Engineer: The target is a UrcA family protein, with this sequence: MKIRLPAVAMLALIASGPARAAALSEAEATFLEQLVTASVVLEQRCTGYEVDGSGSVQLGARLLGSPDAAMAIIDAYAAAIKAHDGESYDPGKFRPEVAEAARRTFRRVRTDLIRNPKRACADHGESSAARGLLRRY

The starting binder is an antibody Fv: VH: QVQLVQSGAEVKKPGASVKVSCKASGYTFTRYIIHWVRQAPGQGLEWMGWIDPHYGSTNYAQKVQGRVTMTADTSTSTAYMDLRSLRSDDTAVYYCARLGFRPSDTVWGQGTTVTVSS VL: DIVMTQTPLSLSVTPGQPASISCKSSQSLPFKYYGIALYWYLQKPGQPPQLLIYEVSNRFSGVPDRFSGSGSGTDFTLKISRVEAEDVGIYYCMQLTDLIATFGQGTKVEIK

A model of the two together, with the target as the first chain:
């Protein structure tokens, strides 16, 4: 084996897709989908919603069994967004399977918001609020 | 204004090293990755790699892996590209660039000519 | 690495006539958060590249509407509906998937 794994090799595997793609657990995928949905609602400035305190950590702790497991997914999602934007990101937090799953959800929710902004904001905003990620104001 | 200003032209002999600097201004230097791209005379653009100035992480193109070191000095907001064991086919204009997904994030340096001749 | 292949490598165009440049990727370029990270640049002699088209089909600020981009998957196209003297230079496609940038070989556009 002539391959050592510096940060470069890790990013190349991430860029290649399936060689390093570890499946998210069902609970992790569900949590990530809900995080991404709430993020898109806020980014598209859907009127009347704001972050609900520590709701993301609380939701993730319920779904994943611990706040640490929740934070791991939150941190990986944040790193994925920064990497996509060409911003500095912590390479120890980046997970290709999280980045891929986040992109799929982001595309789906953004498509809904483009096609029917009022309805999609209400549907996604209310579901995010019901989960404790957002609240109405 | 966001700017990337590079060091001046260099003439080197084969086997030497060159270190090109790229000084950033008009934005928070540690927030964005800096790419290095080169262009040999009459040739196309060739990506060399990037440096993350905050974490110090790098990603190098395979063609230059092992000969290149990219660094950043956050106190001077300056990125560096050090290319060792120079060959005549390393003669090129070397660019630093901020390459973002969004067009407002894209900035190119003016280029640094490096000539390698015996 | 994703390889970008441009055709033709050279074009000689009568002013006012259209031009079309093809860029093919060695693998399908994924749809990211806001689109496909496929870009077109124009490089004039002695200058760094300047952005023309981002995300396949969006013109950068100040770029005339005679420039248009299209494509998906592996096949992308830049069209210039009426070539003008100021359009002379070398055109590059670039992909930026997961922070790895690769460029096509370039297409030199000249006025005949």
């Amino acid at each position: 084996m002539k391959i050592r794994l510096p940060a470069v090799a890790m990013l190349a595997l991430i860029a290649s897709g399936p060689a390093r793609a570890a499946a998210l657990s069902e609970a992790e995928a569900t949590f990530l989908e809900q995080l991404v949905t709430a993020s898109v609602v806020l980014e598209q400035r859907c009127t009347g919603y704001e972050v609900d305190g520590s709701g993301s950590v609380q939701l993730g702790a319920r779904l994943l069994g611990s706040p640490d497991a929740a934070m791991a997914i939150i941190d990986a999602y944040a790193a994925a967004i920064k990497a996509h934007d060409g911003e500095s990101y912590d390479p120890g937090k980046f997970r290709p399977e999280v980045a891929e799953a986040a992109r799929r959800t982001f595309r789906r929710v953004r498509t809904d918001l483009i096609r029917n902004p009022k309805r999609a904001c209400a549907d996604h905003g209310e579901s995010s609020a019901a989960r404790g990620l957002l609240r109405r104001y | 204004q966001v700017q990337l200003v590079q060091s001046g032209a260099e003439v080197k002999k084969p086997g030497a090293s060159v270190k090109v600097s790229c000084k950033a201004s008009g934005y928070t230097f540690t927030r964005y990755i800096i790419h290095w791209v080169r262009q040999a005379p009459g040739q196309g653009l060739e990506w060399m790699g990037w440096i993350d100035p905050h974490y110090g992480s790098t990603n190098y193109a395979q063609k230059v892996q092992g000969r290149v070191t990219m660094t950043a000095d956050t106190s001077t907001s300056t990125a560096y590209m050090d290319l060792r064991s120079l060959r005549s086919d390393d003669t090129a204009v070397y660019y630093c660039a901020r390459l973002g997904f969004r067009p407002s994030d894209t900035v190119w340096g003016q280029g640094t000519t490096v000539t390698v001749s015996s | 690495d994703i390889v970008m292949t441009q055709t033709p490598l050279s074009l000689s165009v009568t002013p006012g006539q259209p031009a079309s440049i093809s860029c093919k990727s060695s693998q399908s370029l994924p749809f990211k958060y806001y689109g496909i990270a496929l870009y077109w640049y124009l490089q004039k002699p002695g200058q760094p590249p300047q952005l023309l088209i981002y995300e396949v089909s969006n013109r950068f600020s100040g770029v005339p509407d005679r420039f248009s981009g299209s494509g998906s998957g592996t096949d992308f196209t830049l069209k210039i509906s009426r070539v003008e003297a100021e359009d002379v230079g070398i055109y590059y496609c670039m992909q930026l998937t997961d922070l790895i940038a690769t460029f096509g070989q370039g297409t030199k556009v000249e006025i005949k």

How does it sit on the target?

Analyst: Every structure here is modelled, and every verdict on binding comes from a computed assessment of the interface rather than a measurement. Numbering is sequential along each chain, and I call antibody residues heavy or light.

The heavy chain follows a target loop from G86 to P91. Heavy R31 and I33 pair with its backbone, heavy D52 hydrogen-bonds to it, and heavy Y55 covers its far end. The light chain faces the neighbouring helices, where light residues 31 to 34 of CDR-L1 meet a surface that includes target E43, H84, R103, F106 and R107. Light D98 forms a salt bridge with target R103, and heavy F101 reaches target H84 from CDR-H3.

Engineer: What does R to N at position 31 of the heavy chain do?

Analyst: It is expected to reduce affinity. Heavy R31, in CDR-H1, makes a salt bridge with target E87 and a backbone hydrogen bond with target S88. The mutant has no reliable modelled arrangement, but asparagine is shorter and neutral, so losing the charge pair is a plausible cause. The starting design remains the running best.

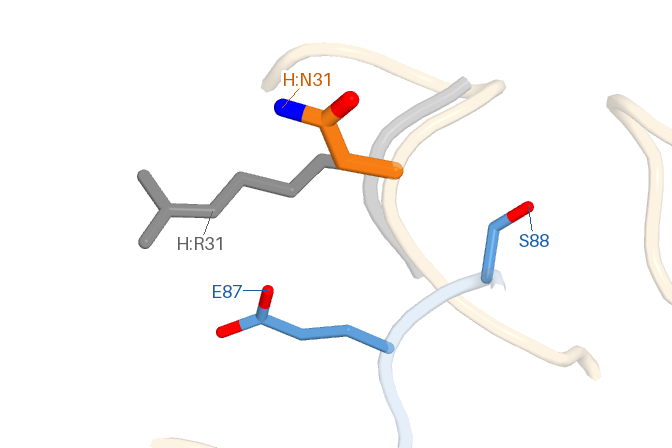
Heavy R to N at position 31 beside target E87 and S88, with the old side chain gray, the new one orange and target residues blue. Here and below, any dashes link polar atoms that lie close in one sampled model; some don't hold up in repeat predictions, and the text doesn't count them.

Engineer: And Y to P at position 34 of the light chain?

Analyst: Computed binding goes down, so tyrosine stays. Light Y34 hydrogen-bonds to target E43 and rests against target H84 and F106. Where proline would sit is uncertain. It offers neither a hydroxyl nor an aromatic ring, and it restricts the backbone, any of which could matter.

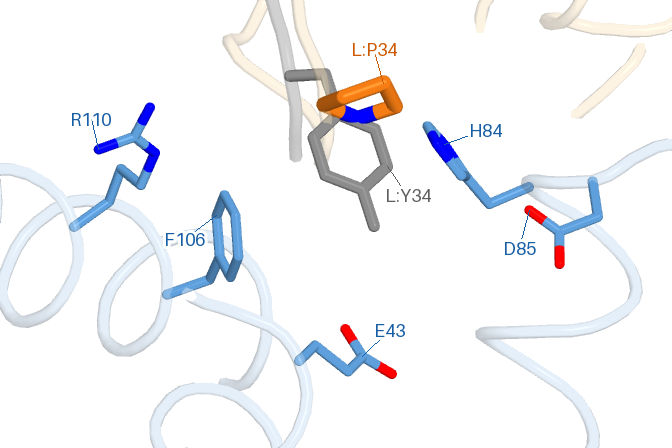
Light Y to P at position 34, with target E43, H84, D85, F106 and R110.

Engineer: How does W to I at heavy position 50 fare?

Analyst: It underperforms in silico and is set aside. Heavy W50, in CDR-H2, only grazes target Y89, and the mutant cannot be placed with confidence, so the contacts explain little. The large ring may support the surrounding antibody loops.

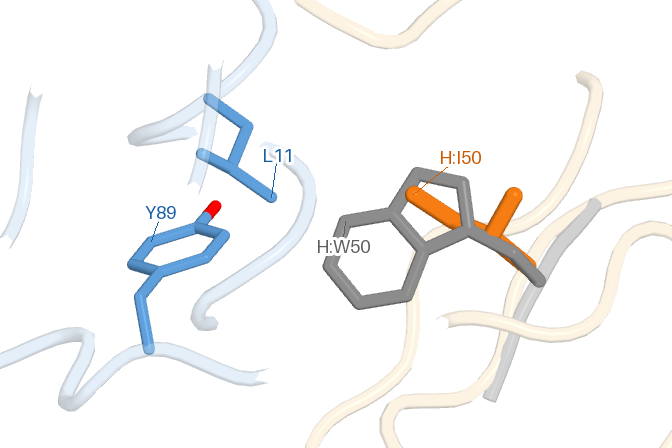
Heavy W to I at position 50, overlaid on the earlier design's pose, with target L11 and Y89.

Engineer: What about K to M at light position 32?

Analyst: That is a predicted gain. Light K32 lies against target H84 and R103, putting its positive charge near the arginine's. Methionine keeps both contacts with a similarly long, flexible, but neutral side chain. The likely benefit is the same packing without the repulsion. This mutant becomes the running best.

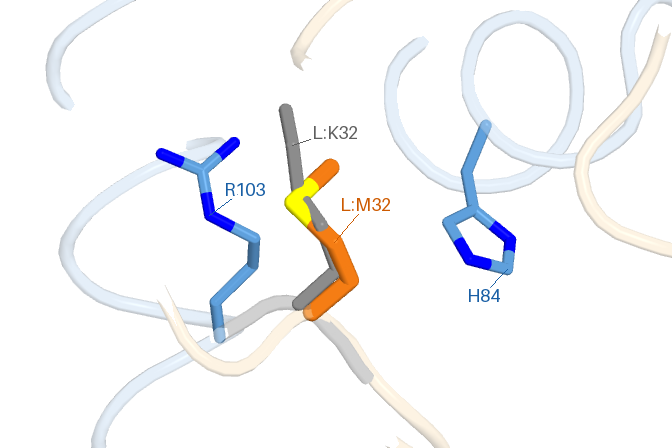
Light K to M at position 32, with target H84 and R103.

Engineer: On that background, what comes of F to R at light position 31?

Analyst: A large predicted loss, and the mutation is dropped. Light F31 leans on target R107, and an aromatic face is a good partner for arginine's flat, charged end. There is no trustworthy pose for the mutant, but it presumably trades that pairing for repulsion in an already arginine-rich area.

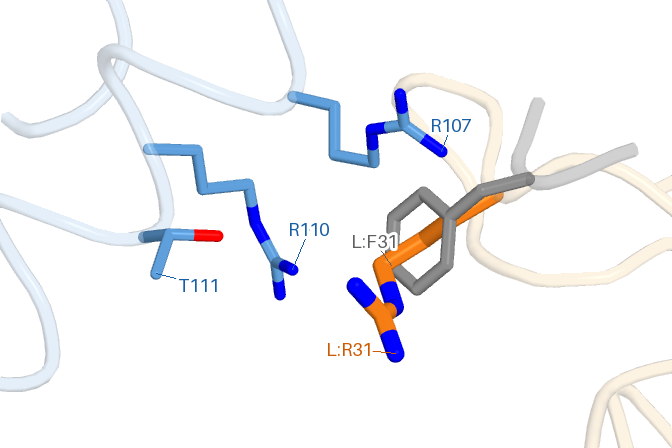
Light F to R at position 31, overlaid on the earlier design's pose, with target R107, R110 and T111.

Engineer: And S to P at heavy position 57?

Analyst: Computed binding goes down sharply. Heavy S57 touches target P91, and proline does too. The differences lie elsewhere: heavy W50 leaves target Y89, and light D98 loses its salt bridge to target R103 while picking up a contact with target R4. Proline may distort CDR-H2 and shift how the whole antibody sits. Serine is retained.

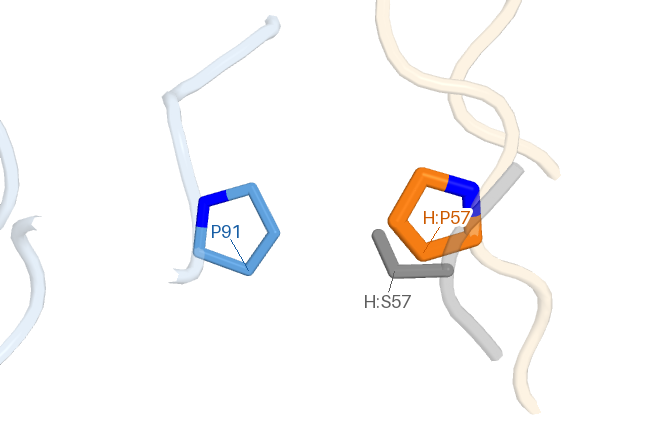
Heavy S to P at position 57, with target P91.

Engineer: What happens with Y to N at light position 33?

Analyst: It is predicted to weaken binding. Light Y33 nestles among target I81, H84, A102, R103 and F106, whereas asparagine reaches only H84. Next door, light Y34 gains a backbone hydrogen bond to target R110 but loses touch with target F106. A small polar group probably leaves this largely hydrophobic site underfilled. The running best is unchanged.

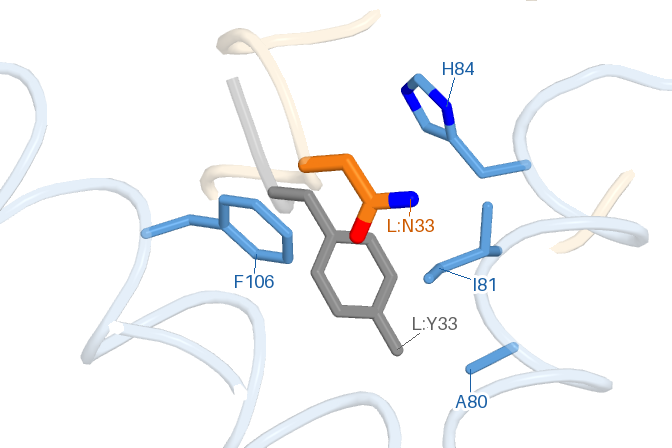
Light Y to N at position 33, with the old binder overlaid on the new pose beside target A80, I81, H84 and F106.

Engineer: How about S to W at heavy position 57?

Analyst: It underperforms badly in silico and is not kept. Serine fits against target P91, while the tryptophan mutant has no dependable placement. Its bulk may be too much for the space. Together with the proline result, this suggests a position suited to a small residue that leaves the backbone unconstrained.

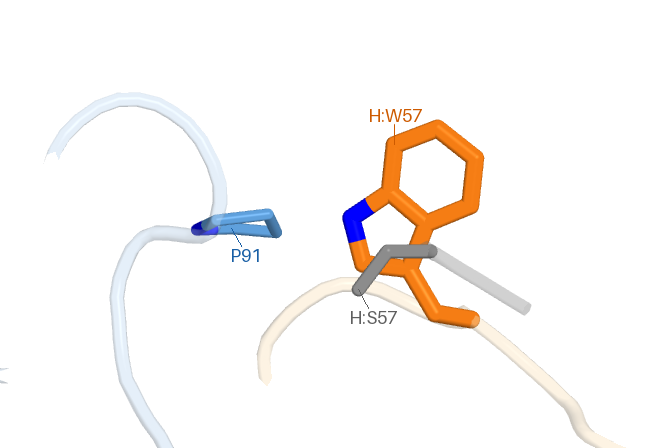
Heavy S to W at position 57, with target P91.

Engineer: What does Y to F at light position 33 do?

Analyst: It is expected to enhance affinity. Phenylalanine keeps the tyrosine's partners and also reaches target Y77 and A80, while light Y34 gains a backbone hydrogen bond to target R110. That bond also appears with asparagine, so it is unlikely to be the main reason. More probably, removing the hydroxyl lets the ring settle into nonpolar surroundings without burying a polar group. Light F33 joins light M32 in the running best.

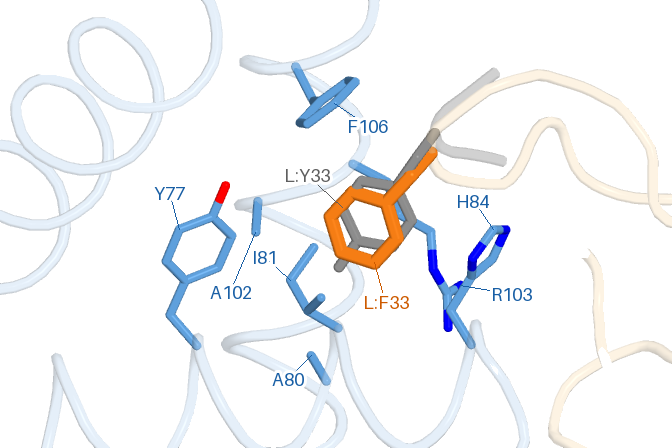
Light Y to F at position 33, with target Y77, A80, I81, H84, A102, R103 and F106.

Engineer: And F to S at heavy position 101?

Analyst: Computed binding goes up, and the mutation is carried forward. Heavy F101 simply rests against target H84. Serine keeps that contact and hydrogen-bonds to both the histidine's side chain and its backbone, which plausibly outweighs the lost bulk. Elsewhere, light L99 now touches target Y89, and light Y34 gives up its backbone bond to target R110.

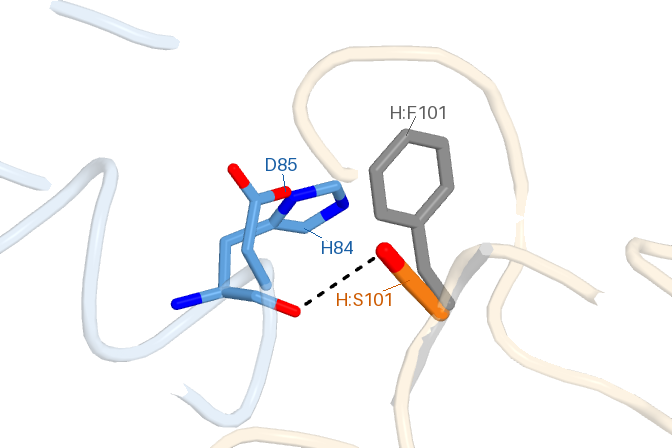
Heavy F to S at position 101, with the old binder overlaid on the new pose beside target H84 and D85.

Engineer: What about G to R at heavy position 100?

Analyst: This mutant outperforms the running best in silico and replaces it. Glycine hardly reaches target D85, whereas arginine forms a salt bridge with it, the likely source of the gain. Heavy I33 also settles against target G86. There are possible costs, as light L99 leaves target Y89 and heavy R102 comes near the like-charged target R110, but they appear tolerable.

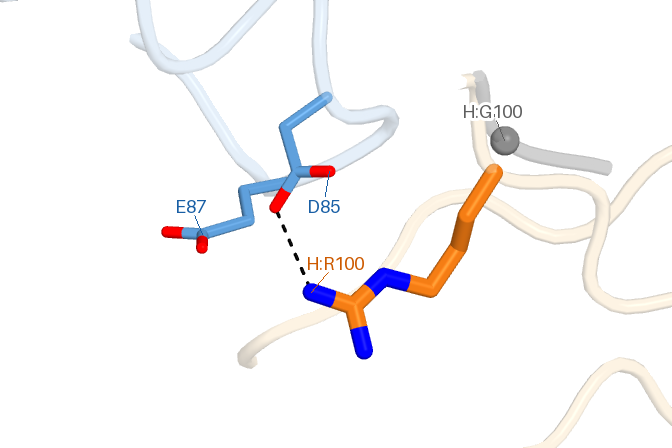
Heavy G to R at position 100, with target D85 and E87.

Engineer: How does Y to D at heavy position 55 fare?

Analyst: It is predicted to weaken binding greatly, so tyrosine stays. Heavy Y55 spreads across target Y89, D90 and P91. The mutant's geometry is unresolved, but aspartate would remove that broad surface and could bring a negative charge close to target D90.

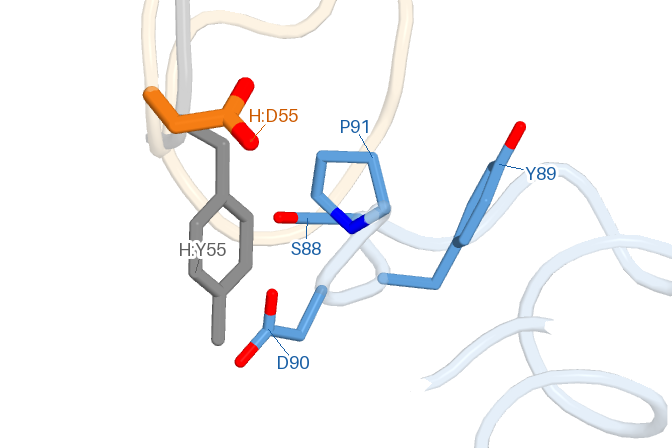
Heavy Y to D at position 55, overlaid on the earlier design's pose, with target S88, Y89, D90 and P91.

Engineer: And I to T at heavy position 33?

Analyst: The result is a predicted loss. Heavy I33 makes a main-chain hydrogen bond with target G86 and presses against target G86, E87 and Y89. Threonine keeps that bond and adds another to the backbone of G86, but the packing disappears. The added bond apparently cannot repay the lost nonpolar contact, and isoleucine is retained.

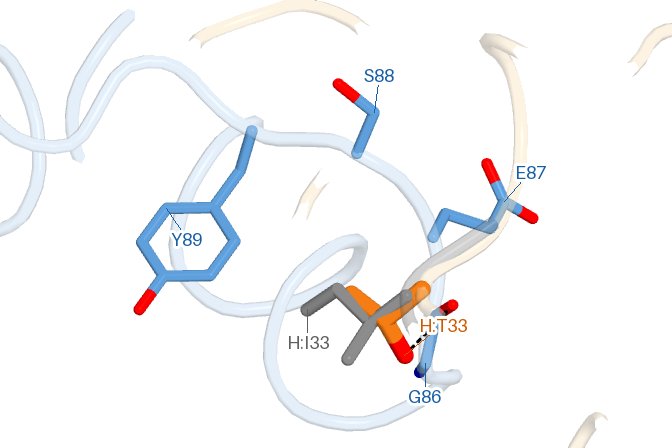
Heavy I to T at position 33, with target G86, E87, S88 and Y89.

Engineer: What comes of F to Y at light position 31?

Analyst: Computed binding is essentially unchanged. Either ring lies against target R107, and the hydroxyl finds no new partner. Set beside the arginine mutant, this suggests that the aromatic face is what counts. The running best keeps phenylalanine.

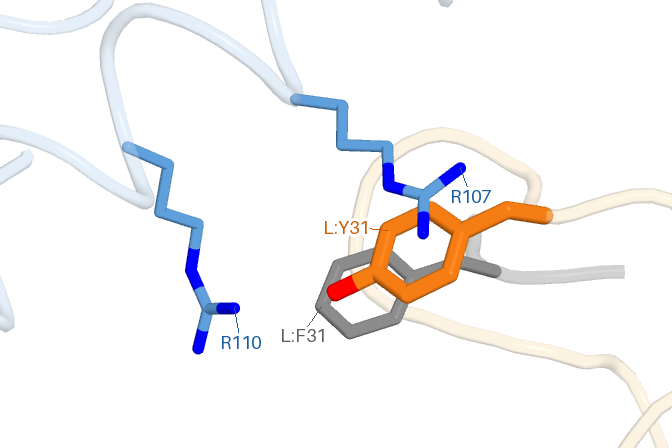
Light F to Y at position 31, with target R107 and R110.

Engineer: What happens with Y to T at heavy position 55?

Analyst: It is expected to reduce affinity substantially and is discarded. No convincing pose shows what replaces the tyrosine's contacts with target Y89, D90 and P91. Threonine is neutral, though, so charge repulsion cannot explain both mutants at this position. The missing ring is the likelier common cause.

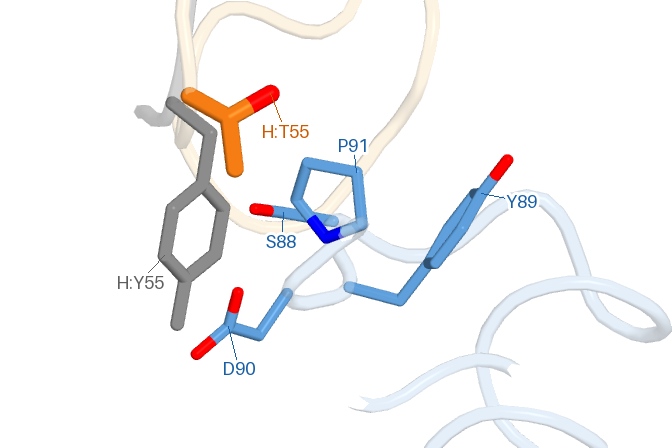
Heavy Y to T at position 55, overlaid on the earlier design's pose, with target S88, Y89, D90 and P91.

Engineer: How about F to M at light position 33?

Analyst: Computed binding goes down. Methionine still meets target I81, H84, R103 and F106, but misses target A80 and A102. Light Y34 regains its backbone bond to target R110, and heavy R102 is no longer close to that arginine, yet these changes do not compensate. Hydrophobicity alone seems insufficient, with a flat ring filling the site better than a flexible chain. Phenylalanine stays.

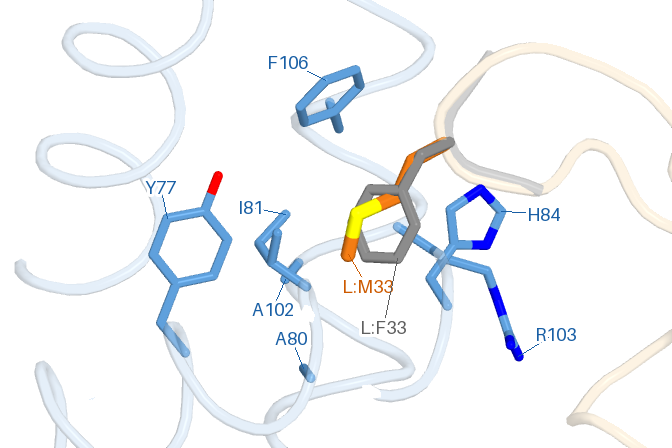
Light F to M at position 33, with target Y77, A80, I81, H84, A102, R103 and F106.

Engineer: And S to H at heavy position 101?

Analyst: It underperforms in silico, so serine is kept. Histidine still touches target H84 and bonds to its backbone, but the hydrogen bond to its side chain is gone. Phenylalanine lacks that bond too, which suggests that a small hydroxyl group has a reach and geometry that neither ring supplies.

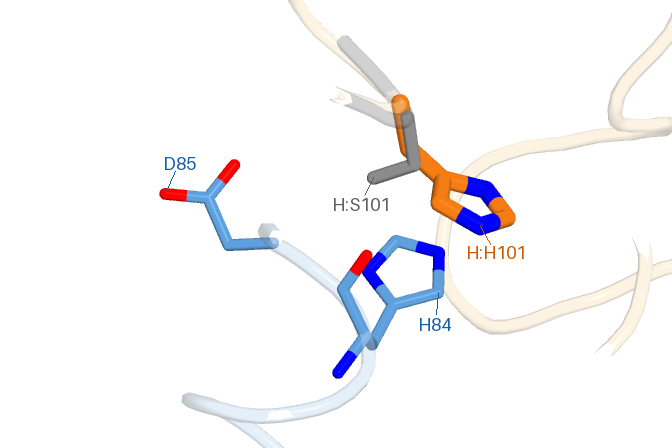
Heavy S to H at position 101, with target H84 and D85.

Engineer: Which design comes out best overall?

Analyst: The one combining K to M at light position 32, Y to F at light position 33, G to R at heavy position 100 and F to S at heavy position 101. Its predicted binding is far better than the starting design's, and its interface is modelled with confidence.

Its sequence is: VH: QVQLVQSGAEVKKPGASVKVSCKASGYTFTRYIIHWVRQAPGQGLEWMGWIDPHYGSTNYAQKVQGRVTMTADTSTSTAYMDLRSLRSDDTAVYYCARLRSRPSDTVWGQGTTVTVSS VL: DIVMTQTPLSLSVTPGQPASISCKSSQSLPFMFYGIALYWYLQKPGQPPQLLIYEVSNRFSGVPDRFSGSGSGTDFTLKISRVEAEDVGIYYCMQLTDLIATFGQGTKVEIK

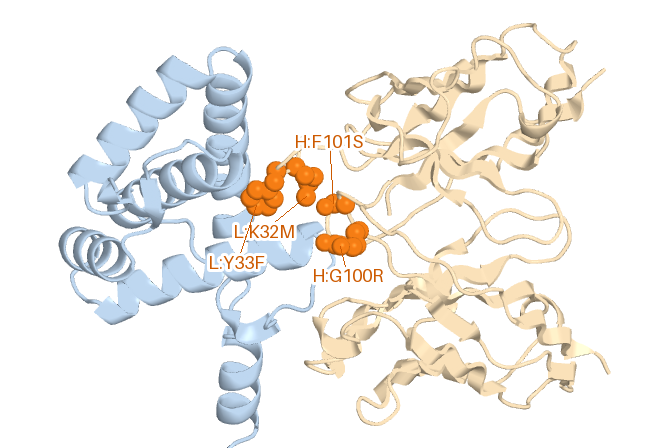
The whole final complex, with the target pale blue, the binder pale orange and the side chains that differ from the start as orange spheres.

Engineer: So what does this target want from a binder?

Analyst: On the helices, the predictions favor an aromatic, uncharged stretch of CDR-L1. That means phenylalanine or tyrosine at light 31 against target R107, neutral methionine at light 32 beside target R103, phenylalanine at light 33 among target I81, H84 and F106, and tyrosine at light 34 bonding to target E43. Target H84 is also best served by a small hydrogen-bonding partner, serine, at heavy 101.

Charges are favored where they meet their opposites, as heavy R100 does at target D85. The final model also pairs light D98 with target R103 and heavy R102 with target E43, though no mutant tests those. Along the target loop, the predictions favor isoleucine at heavy 33, tryptophan at heavy 50, tyrosine's broad ring at heavy 55 and a small serine at heavy 57. Arginine is preferred to asparagine at heavy 31, although only its backbone bond persists in the final model.

They disfavor positive charge at light 31 or 32, proline at light 34 or heavy 57, bulk at heavy 57 or 101, and giving up the rings at light 33 or heavy 55. An added hydrogen bond looks useful where packing survives, as at heavy 101, but not where it replaces packing, as at heavy 33.